# Editing a minibinder against a bacterial DUF2325 domain

The binder covers a mixed surface on a bacterial DUF2325 domain-containing protein. An exposed strand runs through the middle, with a largely nonpolar helical patch on one side and a positively charged helix on the other. We have no binding measurements: every structure and outcome here is computed.

Target sequence: MCVAVIGGVRRLGPHYLRAAERMGVELRLFNEPGAEMADKLYRADAMIIFTNMVSHNGRRLAKKAAKLHGIPVFMHHACGLCTLRECLNCLKIVSDASSGGRCS

Starting binder, 89 residues: MSAMAKVKNIANKAIKRIKKAKSKKEKIKILESGMLKVFNLVKKDKSLSKDEKIANLFFAQSLFFMADDDVDDGAVRLTEKYANKIKAQ

Structure prediction before any mutation:
């Protein structure tokens, strides 16, 4: 599972990546929406926006990009490691529940 | 019907009303009602773990984000409020 993260604390970047790796999640980290982010969303399965670290307009642009790529968006005020783990755990649960219905 | 399917139904019904709303105040009121219904649903469902209840709150949040920008701050706030209530149980 590949998750784009918008607006995290830059200093925590290596810590975010390690925490996600332990959960089997590939992260792509962006400070703000931009052309580089749009190019990298093709392979993302979801987006997390840390709203305290992103302008209101940046949040709106990130949502628009996620909608165009058909991926879900979670938002949270805080951007600590515990918040990241919670968001990723929730995304894994939602992803598992939506991946082809109730076959078994 | 799964809990997530019930949550999706609640959220989609509220979203239809938000699309018809004439003011930001009206949209926020509709969001608040919808999020409360989702919270009450997951709170009462004993088949869900705490993690699953919280995940369904964020699932509902994500649906509202795709519908309208005016309700975003409310959806973030209420998701965190209700998630904290689930954690305290």

The binder's third helix lies across target Phe74, Met75, Cys90, Ile93 and Val94. Its fourth helix meets target His76 and His77 and presents aspartates to target Arg59 and Lys63. Each mutant is compared with the baseline, the best design up to that point.

## E80T

Relative to the baseline, E80T is not predicted to alter the association with the target. Glu80, in the binder's fourth helix, packs against and hydrogen-bonds to target His76 and His77. The shorter threonine only grazes His76. Since losing those bonds costs nothing apparent, they may contribute little on balance. The baseline stands.

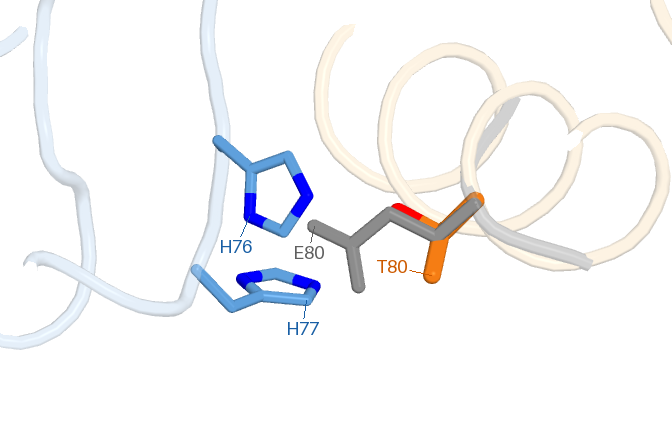
E80T beside target His76 and His77, with the old side chain gray, the new one orange and target residues blue. Here and below, any dashes link polar atoms that lie close in one sampled model; some don't hold up in repeat predictions, and the text doesn't count them.

## Q61F

The modelled reading of Q61F is a probable loss in affinity. Gln61, in the third helix, hydrogen-bonds to the backbone of target Met75. Phenylalanine packs on target Phe74 and Met75 but cannot make that bond. Binder Ser62 gains a bond to the target Val73 backbone and binder Met66 reaches target Ala66, yet these gains seem not to replace the glutamine's contribution. Gln61 stays.

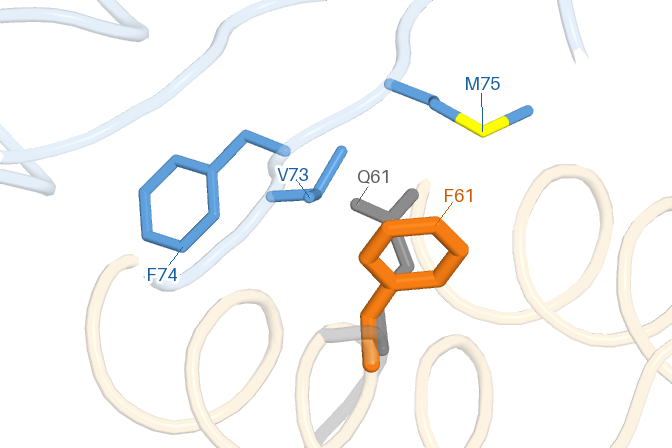
Q61F with target Val73, Phe74 and Met75.

## E52R, A55D and E80D

All told, the mutant carrying E52R, A55D and E80D is predicted to bind far more weakly. It has no reliably modelled position on the target, so its contacts cannot be read. In the baseline, binder Glu52 barely reaches target Ile93, Ala55 packs on target Cys90 and Ile93, and Glu80 bonds to the histidines. Pressing a charged aspartate into the nonpolar site at position 55 is a plausible cause, but no edit is isolated. All are dropped.

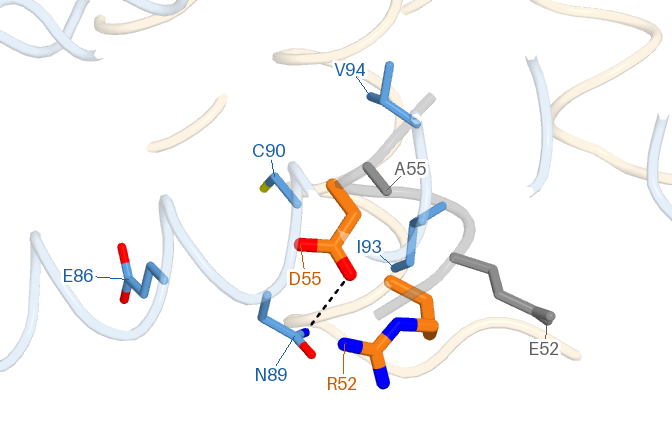
A55D and E52R near target Glu86, Asn89, Cys90, Ile93 and Val94.

## F59L

Where F59L is made, the binder's predicted affinity is preserved. Phe59, in the third helix, packs on target Val94, and leucine does the same, while binder Ser62 picks up a bond to the target Val73 backbone. Covering the valine apparently does not require an aromatic ring. With no clear gain, the baseline keeps Phe59.

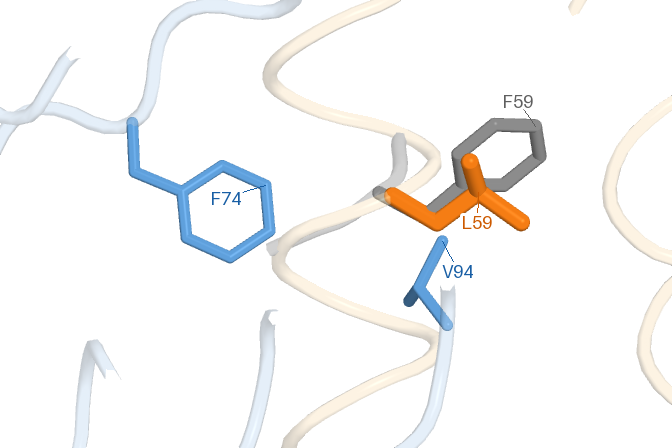
F59L with target Phe74 and Val94.

## D51G, D69Q and E80K

With D51G, D69Q and E80K together, computed affinity falls. Glycine at binder position 51 loses the hydrogen bond to target Asn89. Gln69 trades a salt bridge with target Lys63 for packing on target Arg60 and a bond to the target His56 backbone. Lys80 makes no lasting contact, although binder Gln61 gains packing on target Met75. The edits make the binder less negative against a basic surface, which may matter, but their effects cannot be separated. None is kept.

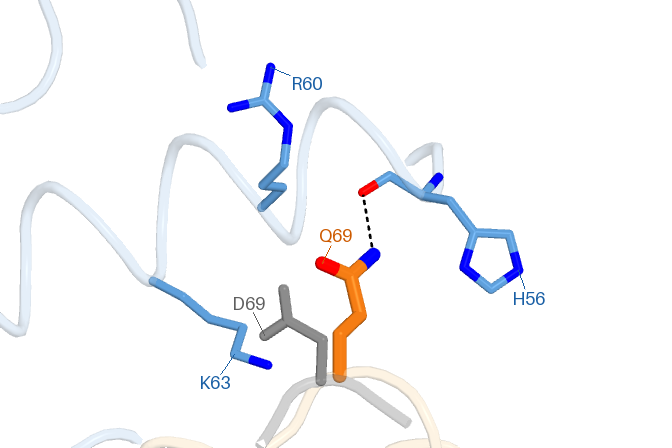
D69Q among target His56, Arg60 and Lys63.

## I54A, F58L and S62E

Relative to the baseline, I54A, F58L and S62E greatly weaken the predicted association. All lie in the third helix. Ala54 barely reaches target Cys90, on which isoleucine packs. Leu58 retains target Phe74 and Cys90 but loses His76. Glu62 adds target Pro72 to the serine's contact with Phe74, placing a charge against nonpolar groups, and binder Glu80 loses a bond to target His77. Thinner packing and a poorly placed charge could both contribute. The baseline is unchanged.

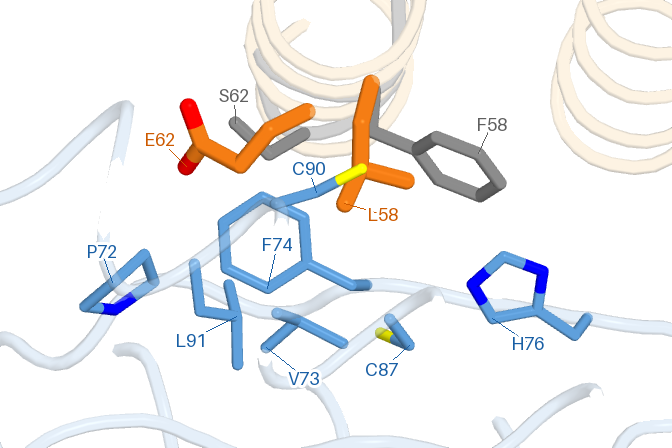
F58L and S62E with target Pro72, Val73, Phe74, His76, Cys87, Cys90 and Leu91.

## D51N

For D51N, the prediction is probably no real difference. Binder Asp51, in the third helix, hydrogen-bonds to target Asn89, whereas asparagine only brushes Asn89 and Ile93. Neither the charge nor the bond seems essential, perhaps because water can satisfy polar groups at the edge of an interface. Asp51 remains.

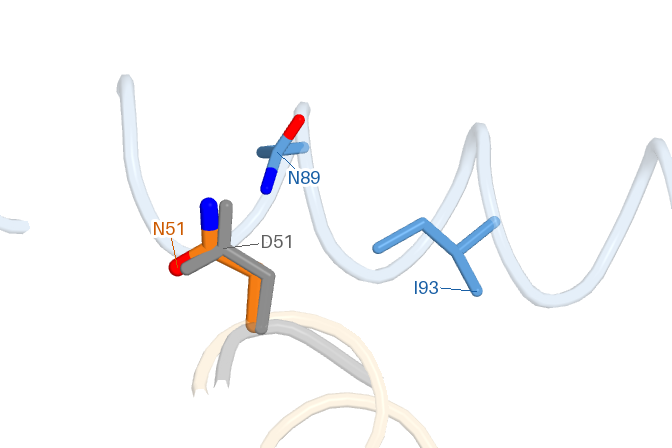
D51N beside target Asn89 and Ile93.

## F58Y

All told, the F58Y mutant is predicted to bind more strongly. Binder Phe58 packs on target Phe74, His76 and Cys90. Tyrosine keeps Phe74 and Cys90, gives up His76, and packs on target Glu86 and Cys87, with its hydroxyl hydrogen-bonding to Glu86. Binder Ile54 also comes to rest on Glu86. The likely advantage is that the ring still covers nonpolar surface while the added hydroxyl finds a partner. This mutant becomes the baseline.

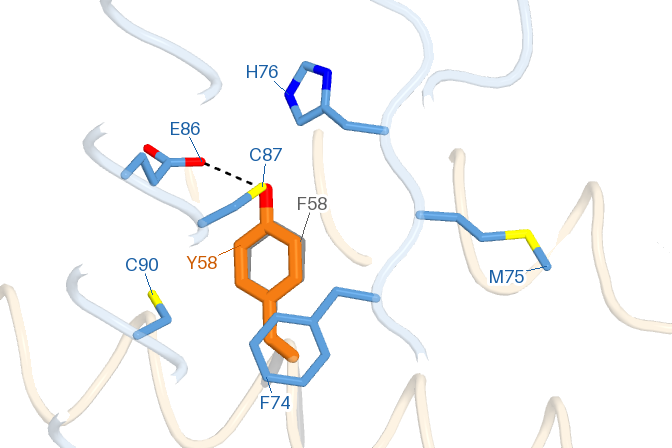
F58Y with target Phe74, Met75, His76, Glu86, Cys87 and Cys90.

## Y58M, R77Q and E80D

Where Y58M, R77Q and E80D are made, predicted affinity drops steeply. Binder Met58 still packs on target Phe74, Cys87 and Cys90, but both it and Ile54 lose contact with target Glu86. Binder Gln77 gives up the arginine's faint contact with target His77, and Asp80 only skims target His76. Removing the tyrosine's ring and hydroxyl is a reasonable suspect, though the other edits may share responsibility. The baseline retains Tyr58.

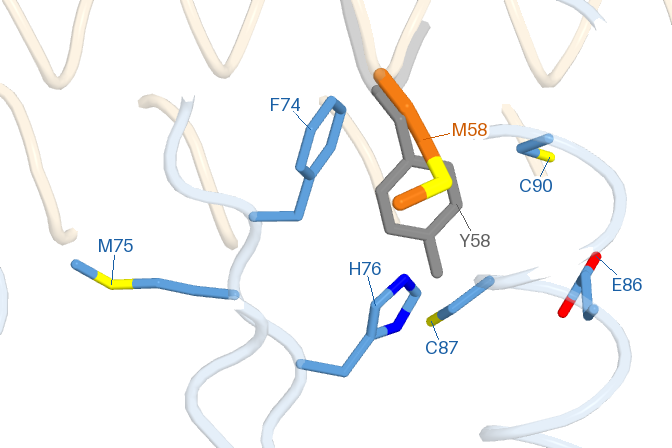
Y58M with target Phe74, Met75, His76, Glu86, Cys87 and Cys90.

## D69N

When the binder is modified by D69N, its modelled affinity holds steady. In the fourth helix, Asp69's salt bridge to target Lys63 becomes a hydrogen bond, and the asparagine also packs on target Arg60. Binder Ile54 loses its contact with target Glu86. A neutral polar partner appears sufficient here, possibly because binder Asp72 also pairs with Lys63. The edit is not carried forward.

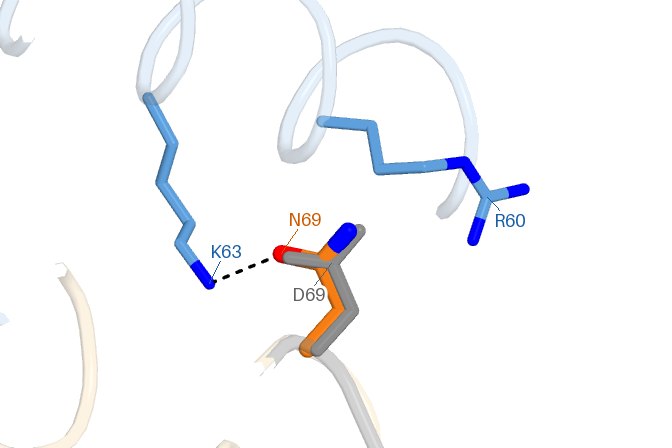
D69N beside target Arg60 and Lys63.

## E80A

Relative to the baseline, E80A strengthens the predicted association. Alanine gives up the glutamate's hydrogen bonds and only lightly touches target His76 and His77, while binder Val76 loses its packing on His77. The contacts alone do not explain a gain. Alanine favors helices and avoids the cost of stripping water from a carboxylate; threonine, which made no difference earlier, is less suited to a helix. Both explanations are inferences. Ala80 joins the baseline.

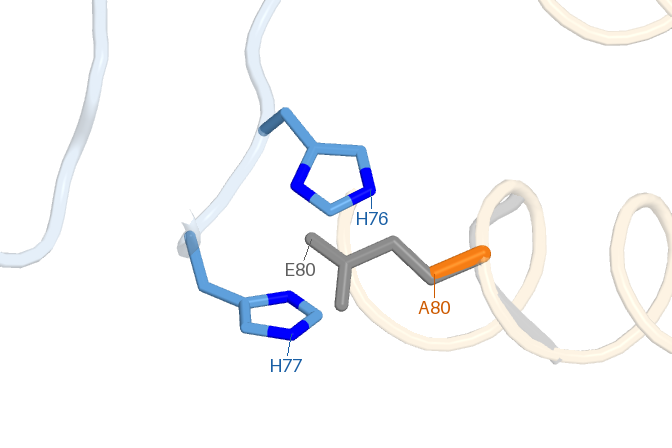
E80A beside target His76 and His77.

## Q61R

The computed verdict on Q61R is a probable large loss in affinity. The baseline's Gln61 bonds to the target Met75 backbone, but the mutant cannot be placed on the target with confidence. Arginine can donate hydrogen bonds, yet it is longer and charged. Together with Q61F, this suggests that the site needs glutamine's particular reach and neutral amide. The baseline keeps it.

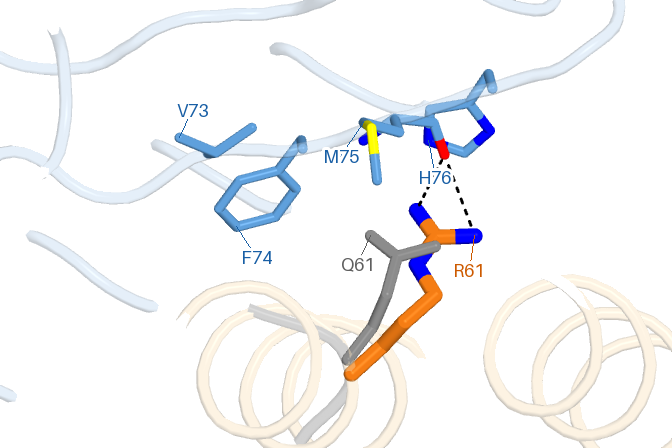
Q61R with target Val73, Phe74, Met75 and His76.

## F59Y

All told, the F59Y mutant is expected to bind no differently. Tyrosine packs on target Val94 just as phenylalanine and leucine do. Unlike the hydroxyl added at binder position 58, this one finds no hydrogen-bond partner on the target, which may be why the same chemical change brings no benefit. Phe59 stays.

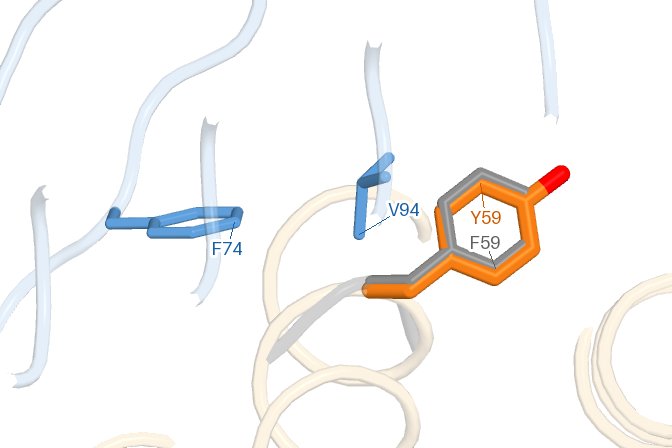
F59Y with target Phe74 and Val94.

## M1Q, E26A and S62N

Where M1Q, E26A and S62N are made, predicted affinity climbs. Binder position 1, in a loop, and position 26, in the second helix, make no stable target contact before or after. Asn62 keeps the serine's packing on target Phe74, adds Pro72, and hydrogen-bonds to the target Val73 backbone. That makes S62N the most direct explanation, but it is not tested alone, and the distant edits could act through the binder's fold. All three enter the baseline.

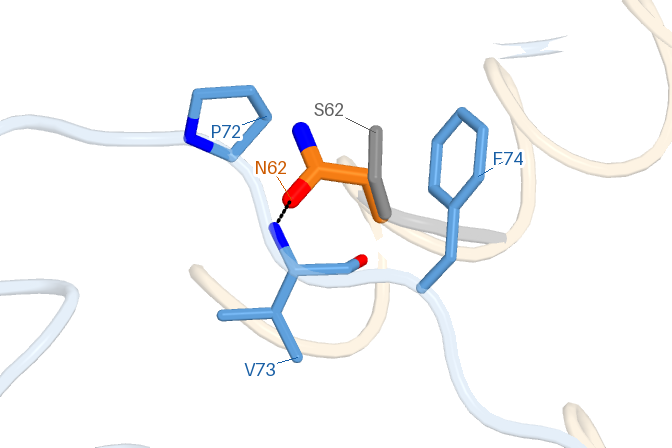
S62N with target Pro72, Val73 and Phe74.

## F59I, Q61S and A80E

With F59I, Q61S and A80E combined, modelled affinity falls sharply. Binder Ile59 still packs on target Val94. Ser61 barely reaches target Met75 and loses the backbone bond, while Glu80 restores bonds to target His76 and His77. Binder Tyr58 gains packing on His76, and Ile54 loses target Glu86. Earlier single edits make positions 61 and 80 the likelier causes, without dividing the loss between them. The baseline stands.

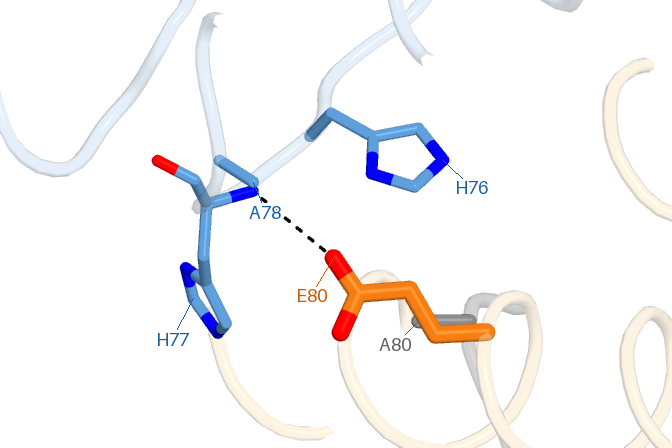
A80E near target His76, His77 and Ala78.

## A55L

Relative to the baseline, A55L greatly weakens the predicted association. Leucine keeps the alanine's contacts with target Cys90 and Ile93 and adds Val94. Elsewhere, however, binder Met4 loses target Ala97, Phe59 loses target Val94, and Phe65 loses target Phe74. The larger side chain probably wedges the helices apart, so a local gain in packing disrupts the wider fit. Ala55 is retained.

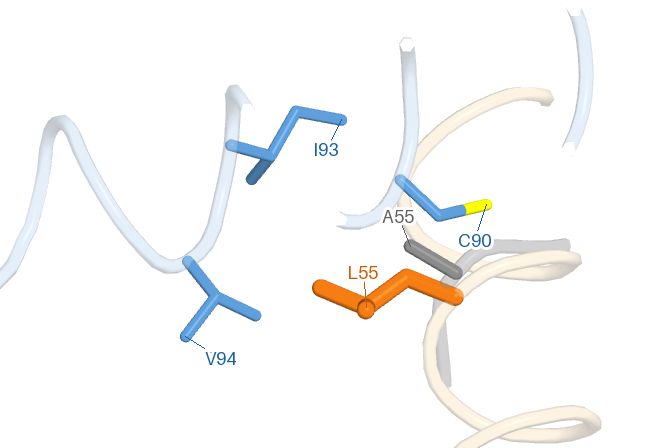
A55L against target Cys90, Ile93 and Val94.

## The resulting design

The best design carries M1Q, E26A, F58Y, S62N and E80A. It is predicted to bind far more strongly than the starting binder, with a confidently modelled interface.

Final sequence: QSAMAKVKNIANKAIKRIKKAKSKKAKIKILESGMLKVFNLVKKDKSLSKDEKIANLYFAQNLFFMADDDVDDGAVRLTAKYANKIKAQ

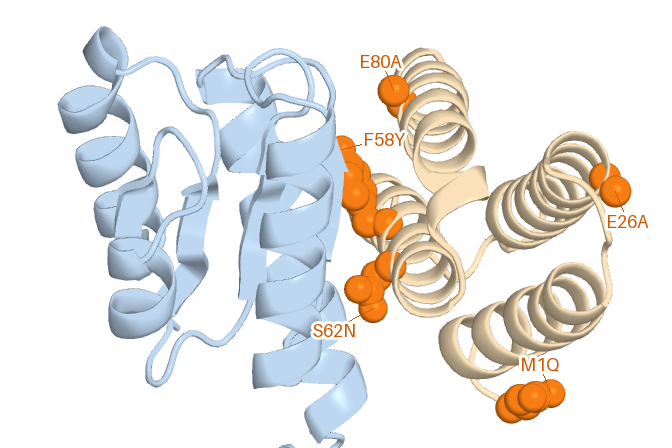
The whole final complex, with the target pale blue, the binder pale orange and side chains that differ from the start as orange spheres.

## What this target wants from a binder

The predictions favor a closely seated third helix. Position 55 suits a small, nonpolar alanine against target Cys90 and Ile93. Position 58 suits tyrosine, which spans target Phe74 and Cys90 and bonds to Glu86. Along the target strand, they favor neutral amides that reach the backbone: Gln61 for Met75 and, less certainly, Asn62 for Val73. Binder Phe65 and Met66 also pack along this strand, but are not tested.

Other positions appear more forgiving. Phenylalanine, leucine or tyrosine at position 59 can cover target Val94, and aspartate or asparagine serves at 51 and 69. Binder Asp72 and Asp73, also untested, pair with target Lys63 and Arg59. At position 80, alanine is favored over a glutamate that bonds to the histidines.

The models argue against bulk at 55 and against replacing Gln61. Charges at 55 or 62 and nonaromatic residues at 58 are also suspect, although they appear only in combination with other edits. An added contact seems useful only when the rest of the interface can stay in place.